# Redesigning an antibody against a heme-binding protein

The target is a heme-binding protein from Halanaerobiales.

Target sequence (residues unprefixed): MKITLDIAEKIAQKCVDKAEEINVPMIISIMGDDGRLIVFKKMNNALPVSIKISQAKAYTAYALKMRSDELGKLSQPGEMLYGIDTVCDDIVLFGGGIPLKVKGELVGSIGVSGGSVEEDMTVAEAGEEFFNNRYTSN

Starting antibody Fv (heavy chain H:, light chain L:, each numbered sequentially): VH: EVQLVQSGAEVKKPGSSVKVSCKASGYTFRKYDISWVRQAPGQGLEWMGEILVSSGTAYYAQKFQGRVTITADESTSTAYMELSSLRSEDTAVYYCAREDYSIGAFDYWGQGTLVTVSS VL: NFMLTQPHSVSESPGKTVTISCTRSSGDIGESTVQWYQQRPGSAPTTVIYRDNKRPSGVPDRFSGSIDSSSNSASLTISGLKTEDEADYYCQSQDRDTSGVVFGGGTKLTVL

Modelled complex:
Amino acid sequence: MKITLDIAEKIAQKCVDKAEEINVPMIISIMGDDGRLIVFKKMNNALPVSIKISQAKAYTAYALKMRSDELGKLSQPGEMLYGIDTVCDDIVLFGGGIPLKVKGELVGSIGVSGGSVEEDMTVAEAGEEFFNNRYTSN
Amino acid sequence: EVQLVQSGAEVKKPGSSVKVSCKASGYTFRKYDISWVRQAPGQGLEWMGEILVSSGTAYYAQKFQGRVTITADESTSTAYMELSSLRSEDTAVYYCAREDYSIGAFDYWGQGTLVTVSS
Amino acid sequence: NFMLTQPHSVSESPGKTVTISCTRSSGDIGESTVQWYQQRPGSAPTTVIYRDNKRPSGVPDRFSGSIDSSSNSASLTISGLKTEDEADYYCQSQDRDTSGVVFGGGTKLTVL
């Protein structure tokens, strides 16, 4: 079950709309169920480092099937996944990555970077809300 | 109060085009998307396409691809649907509807515009 | 590329319960949310159920929605049927393959 280009473009646009609402320039990455990029949007004046980070956040959410902030909690010193980012490339241990799931099955992911972790999550959650309210059952 | 007010009924000849307007009020136009849905006499609802108002990007049902153009003018808070190469099967009531993504539904509808295609 | 099939008509007496089905022809009904719209003659549709089983403000709690994965269908249930419930009812879902919106064929509810 795949997210089409059209759906990915719509998800990314809802992220852009939220980023504009909160006045924070962002970079948005949407990946499919194979962890490969479908849509990449760089808003004007977004931080250059966010080019790599937005993609890494989306990949993290895909690869672990969890939000990147939740992975971060499990990866602190003394936690079970401490050091995962030193073993696996493109893993991010802070918020801005959200998996997209239908009936518990991963179908894609969102990665957002450009502001604070809370702002990145707010923008990513707007895209997730659009997707969940249209394309998932309760 | 959210309102979607559509242009009046039209009578058209086969082969011509029609452009229906949908004037929005009572909300921030660019925050919501607009779909167009038609209903032939005695028939069900048929989705034609949508426009993401904030980007101006439109998406069309495959059946209408190539014959329909959906646009929006933020300065007048008005969406438009133009259907070309009209035939008698295009006789219908045409609705615009606002998409509320927080609930995933069309929460407000225009009053409908009857388009009659006859020779 | 799927259809949503509804019965053409249903009828029931005031005070009783009616259920209107909406069966998806291919793929899983649970892949996308299901909405229900009520349309009275000469009027535009209004939402009575969204996201499978939720009611908008102002819709009576005698309207309910459900999903049955085993029959690949959605249902609208109206209990305590009133004559004002006489209308056409449409289910609607999203097609992830085409990115499009799909409506069911519609059901005329008659309250006898």

All structures and binding changes here are computed predictions, and none has been checked by experiment.

## Variant 1: L:G30S and L:Q94E

With L:G30S and L:Q94E, the antibody is predicted to bind more loosely than its parent, the starting design. In CDR-L1, L:Ser30 adds hydrogen bonds to Lys103 and Ser137. In CDR-L3, L:Glu94 still packs against Arg134 and Tyr135 and adds a salt bridge to Arg134. However, L:Arg96 loses Ile7, and the new polar contacts may not repay the cost of shedding water.

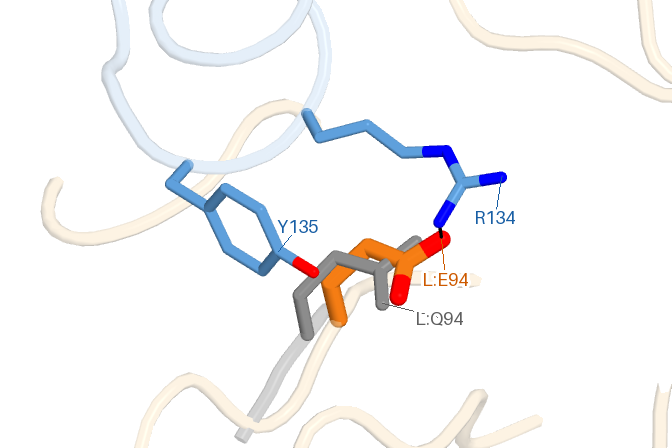
L:Q94E beside Arg134 and Tyr135, with the old side chain gray, the new one orange and target residues blue. The close-ups each come from a single predicted structure, whose polar contacts are dashed; the description keeps to bonds found in a majority of the models.

## Variant 2: L:D97Y and L:S99F

The L:D97Y and L:S99F variant should, by prediction, bind less tightly than the parent. L:Tyr97 only grazes Thr4, as the aspartate does, while L:Phe99 trades a backbone hydrogen bond to Lys10 for packing. The salt bridge from H:Glu50 to Arg134 also goes, suggesting that the added CDR-L3 bulk disturbs its neighbors.

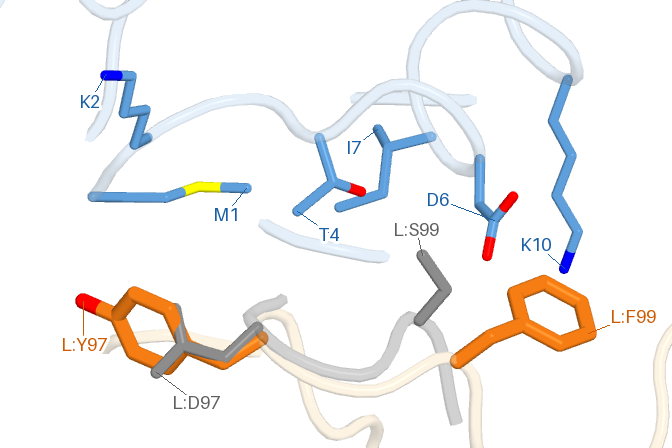
L:D97Y and L:S99F with Thr4, Ile7 and Lys10.

## Variant 3: H:S55H and H:Y59E

One would expect H:S55H with H:Y59E to bind far more weakly than the parent. In the parent's CDR-H2, H:Ser55 rests on Gln13, while H:Tyr59 lies against Asp6 and Lys10 and hydrogen-bonds to Glu9. The variant cannot be placed reliably, so repulsion between the new glutamate and Asp6 or Glu9 is only a plausible guess.

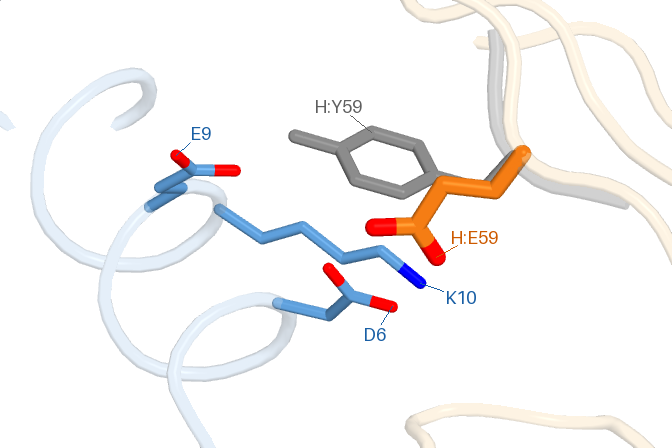
H:Y59E laid onto the parent's pose, near Asp6, Glu9 and Lys10.

## Variant 4: L:D52N

For L:D52N, the prediction is tighter binding, making this the new parent. The CDR-L2 aspartate's hydrogen bonds to Ser137 and Asn138 disappear, and the neutral asparagine finds no lasting partner. The benefit may be indirect: although some other contacts lapse, L:Gly30 and L:Thr33 engage Ser137, and L:Arg96 hydrogen-bonds to the Tyr135 backbone.

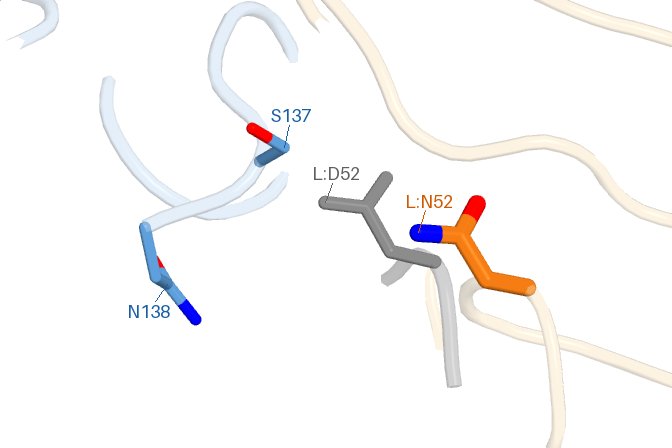
L:D52N beside Ser137 and Asn138.

## Variant 5: L:R51H and L:S99Y

The L:R51H and L:S99Y variant is expected to bind far less tightly than the parent. L:His51 keeps the arginine's bond to the Asn133 backbone and adds further contact with that residue. L:Tyr99 lies along Asp6, Ile7 and Lys10 but gives up the serine's hold on Tyr135, and L:Arg96 loses its bond there too. A poorer grip on Tyr135 may contribute, though either replacement could be responsible.

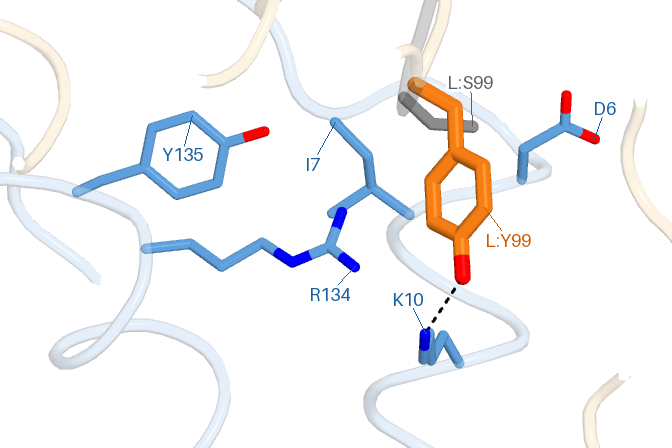
L:S99Y among Asp6, Ile7, Lys10 and Tyr135.

## Variant 6: L:E31S

Compared with the parent, one would expect L:E31S to bind more weakly. Both glutamate and serine merely brush the target around Tyr135 to Ser137, with serine also skimming Met1 and Lys103. L:Ser99 lets go of Tyr135 while L:Gln94 picks it up, so the contacts offer no clear explanation.

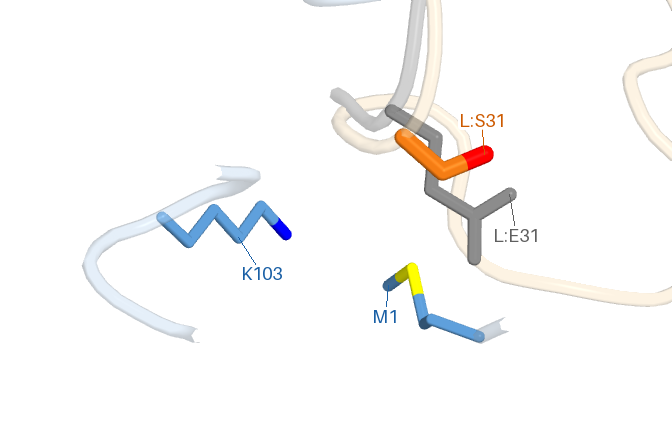
L:E31S near Met1 and Lys103.

## Variant 7: H:S55L and L:G30M

With H:S55L and L:G30M, predicted binding is looser than the parent's. H:Leu55 sits on Gln13 just as serine does. L:Met30 keeps a backbone bond to Ser137 and adds packing there and on Lys103. Meanwhile, L:Ser99 loses Ile7 and its bond to Tyr135, which may outweigh the gains.

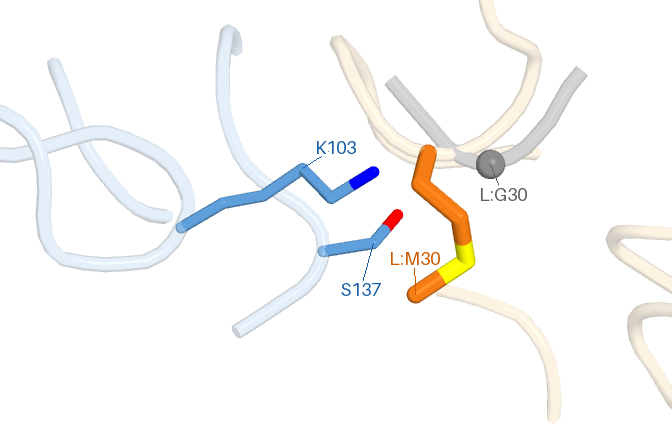
L:G30M beside Lys103 and Ser137.

## Variant 8: H:Y59R and L:R51S

The H:Y59R and L:R51S variant should, as modelled, bind far less tightly than the parent. It removes both the ring lying against Asp6 and Lys10 and the arginine that bonds to the Asn133 backbone. Either loss could matter, but the modelled complex is too uncertain to show what the new residues do.

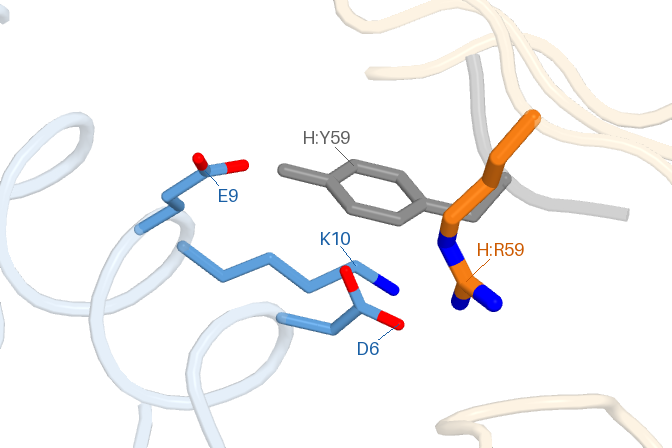
H:Y59R with Asp6, Glu9 and Lys10.

## Variant 9: L:R96K

One would expect L:R96K to bind far more weakly than the parent. Lysine preserves the charge and the packing against Met1 and Tyr135, but not the hydrogen bond to the Tyr135 backbone. L:Ser99 loses its Tyr135 contacts as well. Charge alone seems insufficient here: lysine surrenders a bond without adding packing of its own.

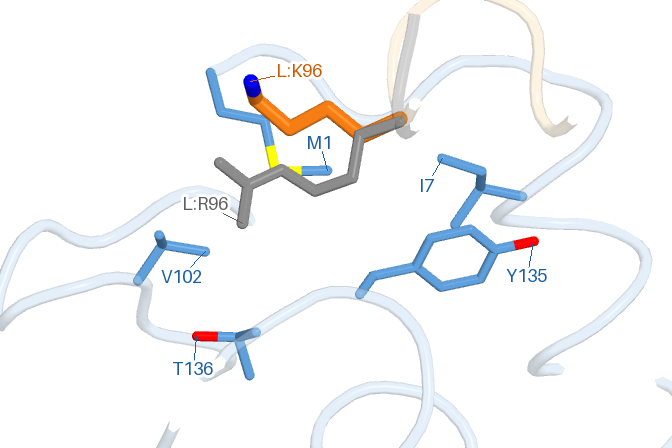
L:R96K among Met1, Ile7, Val102 and Tyr135.

## Variant 10: L:T33P and L:R96F

For L:T33P with L:R96F, the prediction is tighter binding, and both carry forward. L:Phe96 lacks the arginine's hydrogen bond but reaches beyond Met1 and Tyr135 to Lys2, Ile3, Ile7 and Phe131. This largely hydrophobic patch plausibly suits a nonpolar ring. L:Pro33 swaps the threonine's contact with Ser137 for packing along Arg134, Tyr135 and Thr136. The two contributions cannot be separated.

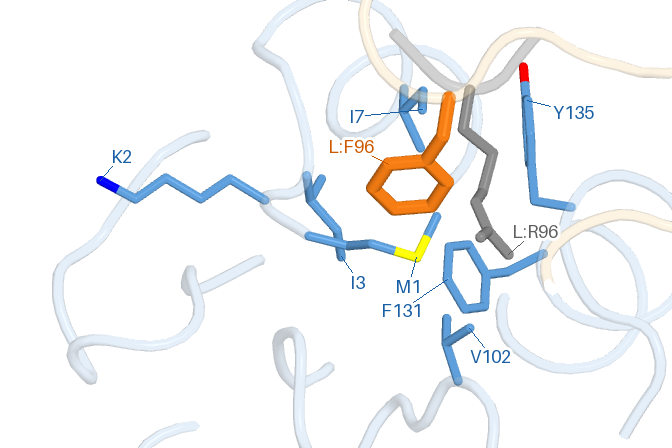
L:R96F among Met1, Ile3, Ile7, Phe131 and Tyr135.

## Variant 11: L:S32G and L:Q94Y

The L:S32G and L:Q94Y variant should, by prediction, bind more tightly than the parent, which it now replaces. L:Gly32 drops a backbone bond to Ser137, and L:Tyr94 meets the same Arg134 and Tyr135 as glutamine. Nearby, L:Phe96 reaches Val107 and L:Asp28 packs against Lys103. A more flexible loop and a broader side chain may together improve the fit.

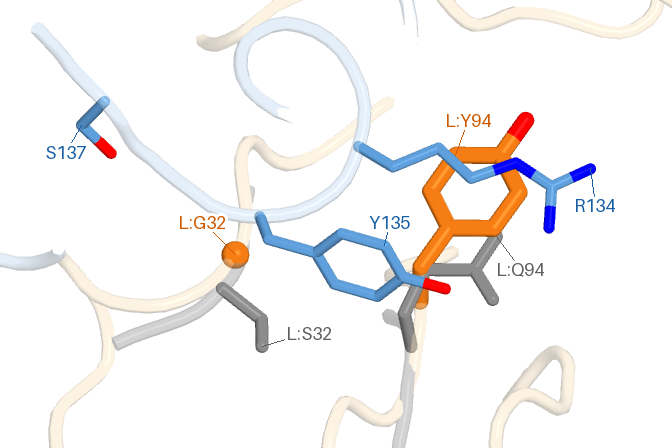
L:S32G and L:Q94Y with Arg134, Tyr135 and Ser137.

## Variant 12: L:R51E and L:F96R

One would expect L:R51E with L:F96R to bind far more weakly than the parent. L:Glu51 reverses the charge and hardly reaches Asn133, forfeiting a hydrogen bond and packing. L:Arg96 retains only Met1 and Tyr135 from the hydrophobic patch. Both losses probably contribute.

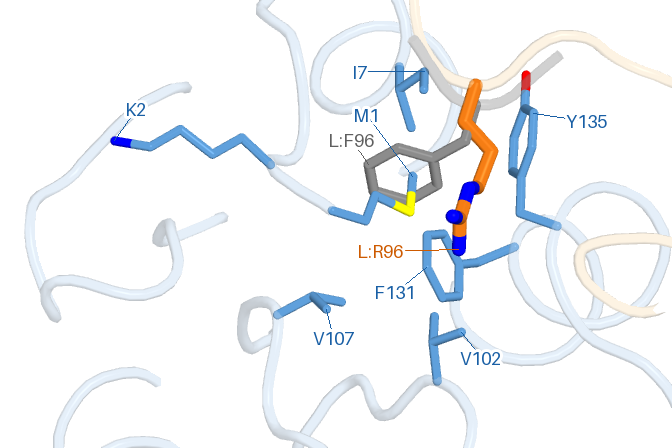
L:F96R among Met1, Ile7, Val107, Phe131 and Tyr135.

## Variant 13: H:L52I and L:P33T

With H:L52I and L:P33T, predicted binding is about the same, so the parent stays. H:Ile52 covers Lys10 and Gln13 as leucine does. L:Thr33 exchanges the proline's packing on Tyr135 and Thr136 for hydrogen bonds to the backbone of Asn133 and Arg134, apparently another workable way to hold this stretch.

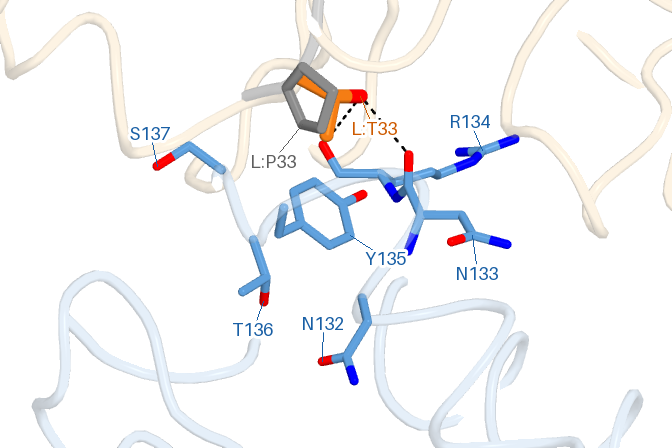
L:P33T alongside Asn133, Arg134, Tyr135 and Thr136.

## Variant 14: H:E50T and H:Y101N

The H:E50T and H:Y101N variant is expected to bind far less tightly than the parent. Short, neutral H:Thr50 cannot keep the glutamate's salt bridges to Lys10 and Arg134. In CDR-H3, H:Asn101 still touches Phe130 and Asn133 and gains a hydrogen bond to Arg134, but loses the ring's packing against Lys14. That bond is probably poor compensation.

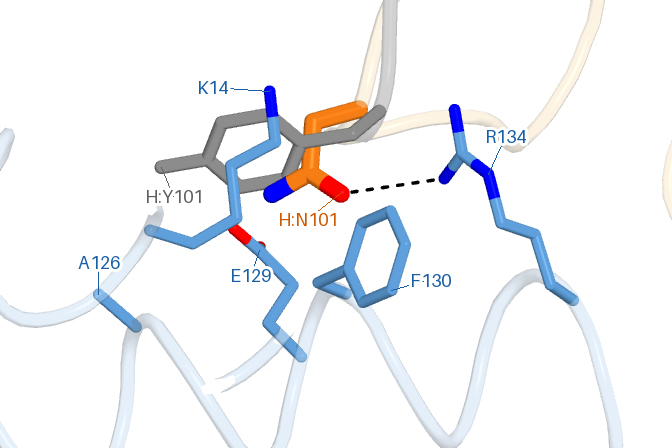
H:Y101N near Lys14, Phe130 and Arg134.

## Variant 15: H:Y59L and L:Y94F

Compared with the parent, one would expect H:Y59L with L:Y94F to bind more weakly. H:Leu59 keeps Asp6 but loses Lys10 and the hydrogen bond to Glu9. L:Phe94 packs against Arg134 and Tyr135 like tyrosine, while L:Ser99 loses its bonds to Lys10. The contacts point toward the heavy-chain replacement, though the missing light-chain hydroxyl could matter too.

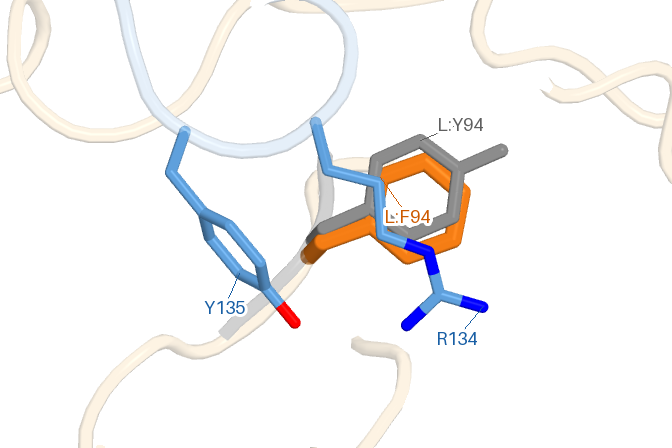
L:Y94F beside Arg134 and Tyr135.

## Variant 16: L:P33Q and L:F96L

For L:P33Q with L:F96L, predicted binding roughly matches the parent's, and neither is kept. L:Gln33 leaves Tyr135 but adds Asn133 and a bond to the Asn132 backbone. L:Leu96 covers less than phenylalanine, yet holds Met1, Ile7, Phe131 and Tyr135, perhaps the essential part of the patch.

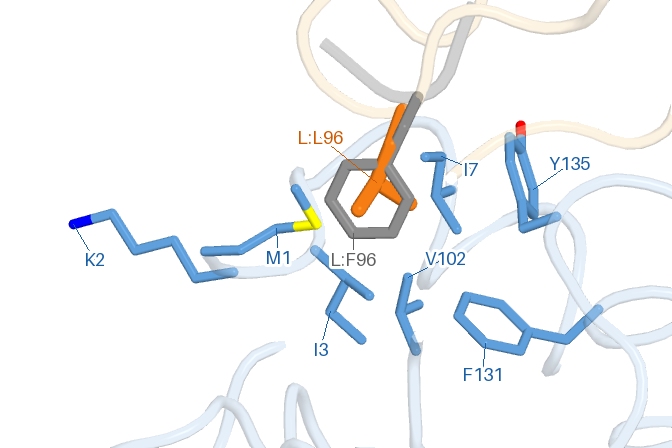
L:F96L among Met1, Ile7, Phe131 and Tyr135.

## The final design

Variant 11 is the best overall, carrying L:S32G, L:T33P, L:D52N, L:Q94Y and L:R96F. It is predicted to bind far more tightly than the starting design, with a confidently modelled interface.

Final sequence: VH: EVQLVQSGAEVKKPGSSVKVSCKASGYTFRKYDISWVRQAPGQGLEWMGEILVSSGTAYYAQKFQGRVTITADESTSTAYMELSSLRSEDTAVYYCAREDYSIGAFDYWGQGTLVTVSS VL: NFMLTQPHSVSESPGKTVTISCTRSSGDIGEGPVQWYQQRPGSAPTTVIYRNNKRPSGVPDRFSGSIDSSSNSASLTISGLKTEDEADYYCQSYDFDTSGVVFGGGTKLTVL

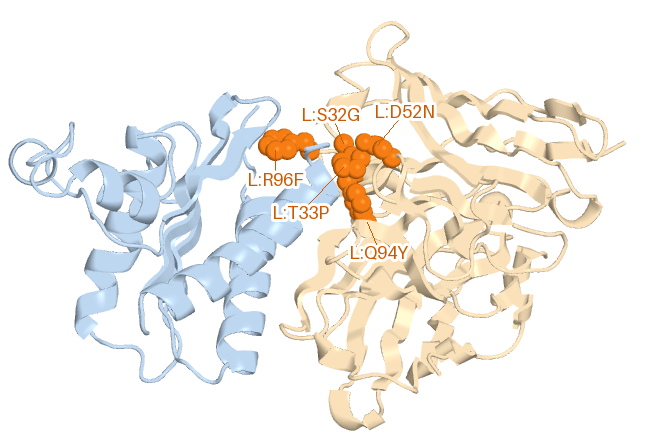
The whole final complex, with the target pale blue, the antibody pale orange and side chains that differ from the start as orange spheres.

## What this target wants

In the light chain, the predictions favor a hydrophobic side chain at L:96 against Met1, Ile7, Phe131 and Tyr135: phenylalanine, or possibly leucine. They also favor asparagine over aspartate at L:52, and L:Tyr94 against Arg134 and Tyr135 in combination with L:Gly32. Position L:33 appears tolerant, taking proline, threonine or glutamine in the pairings tried.

They also favor keeping acidic H:Glu50 between Lys10 and Arg134, aromatic H:Tyr101 on Lys14 and Phe130, H:Tyr59 on the helix at Asp6, Glu9 and Lys10, and L:Arg51 at Asn133. Every variant replacing these fares worse, although each carries a second replacement.

The predictions argue against lysine at L:96, serine at L:31 and, less certainly, aromatic bulk in place of L:Ser99 or larger residues in place of L:Gly30. A replacement that gains contacts of its own can still cost its neighbors theirs.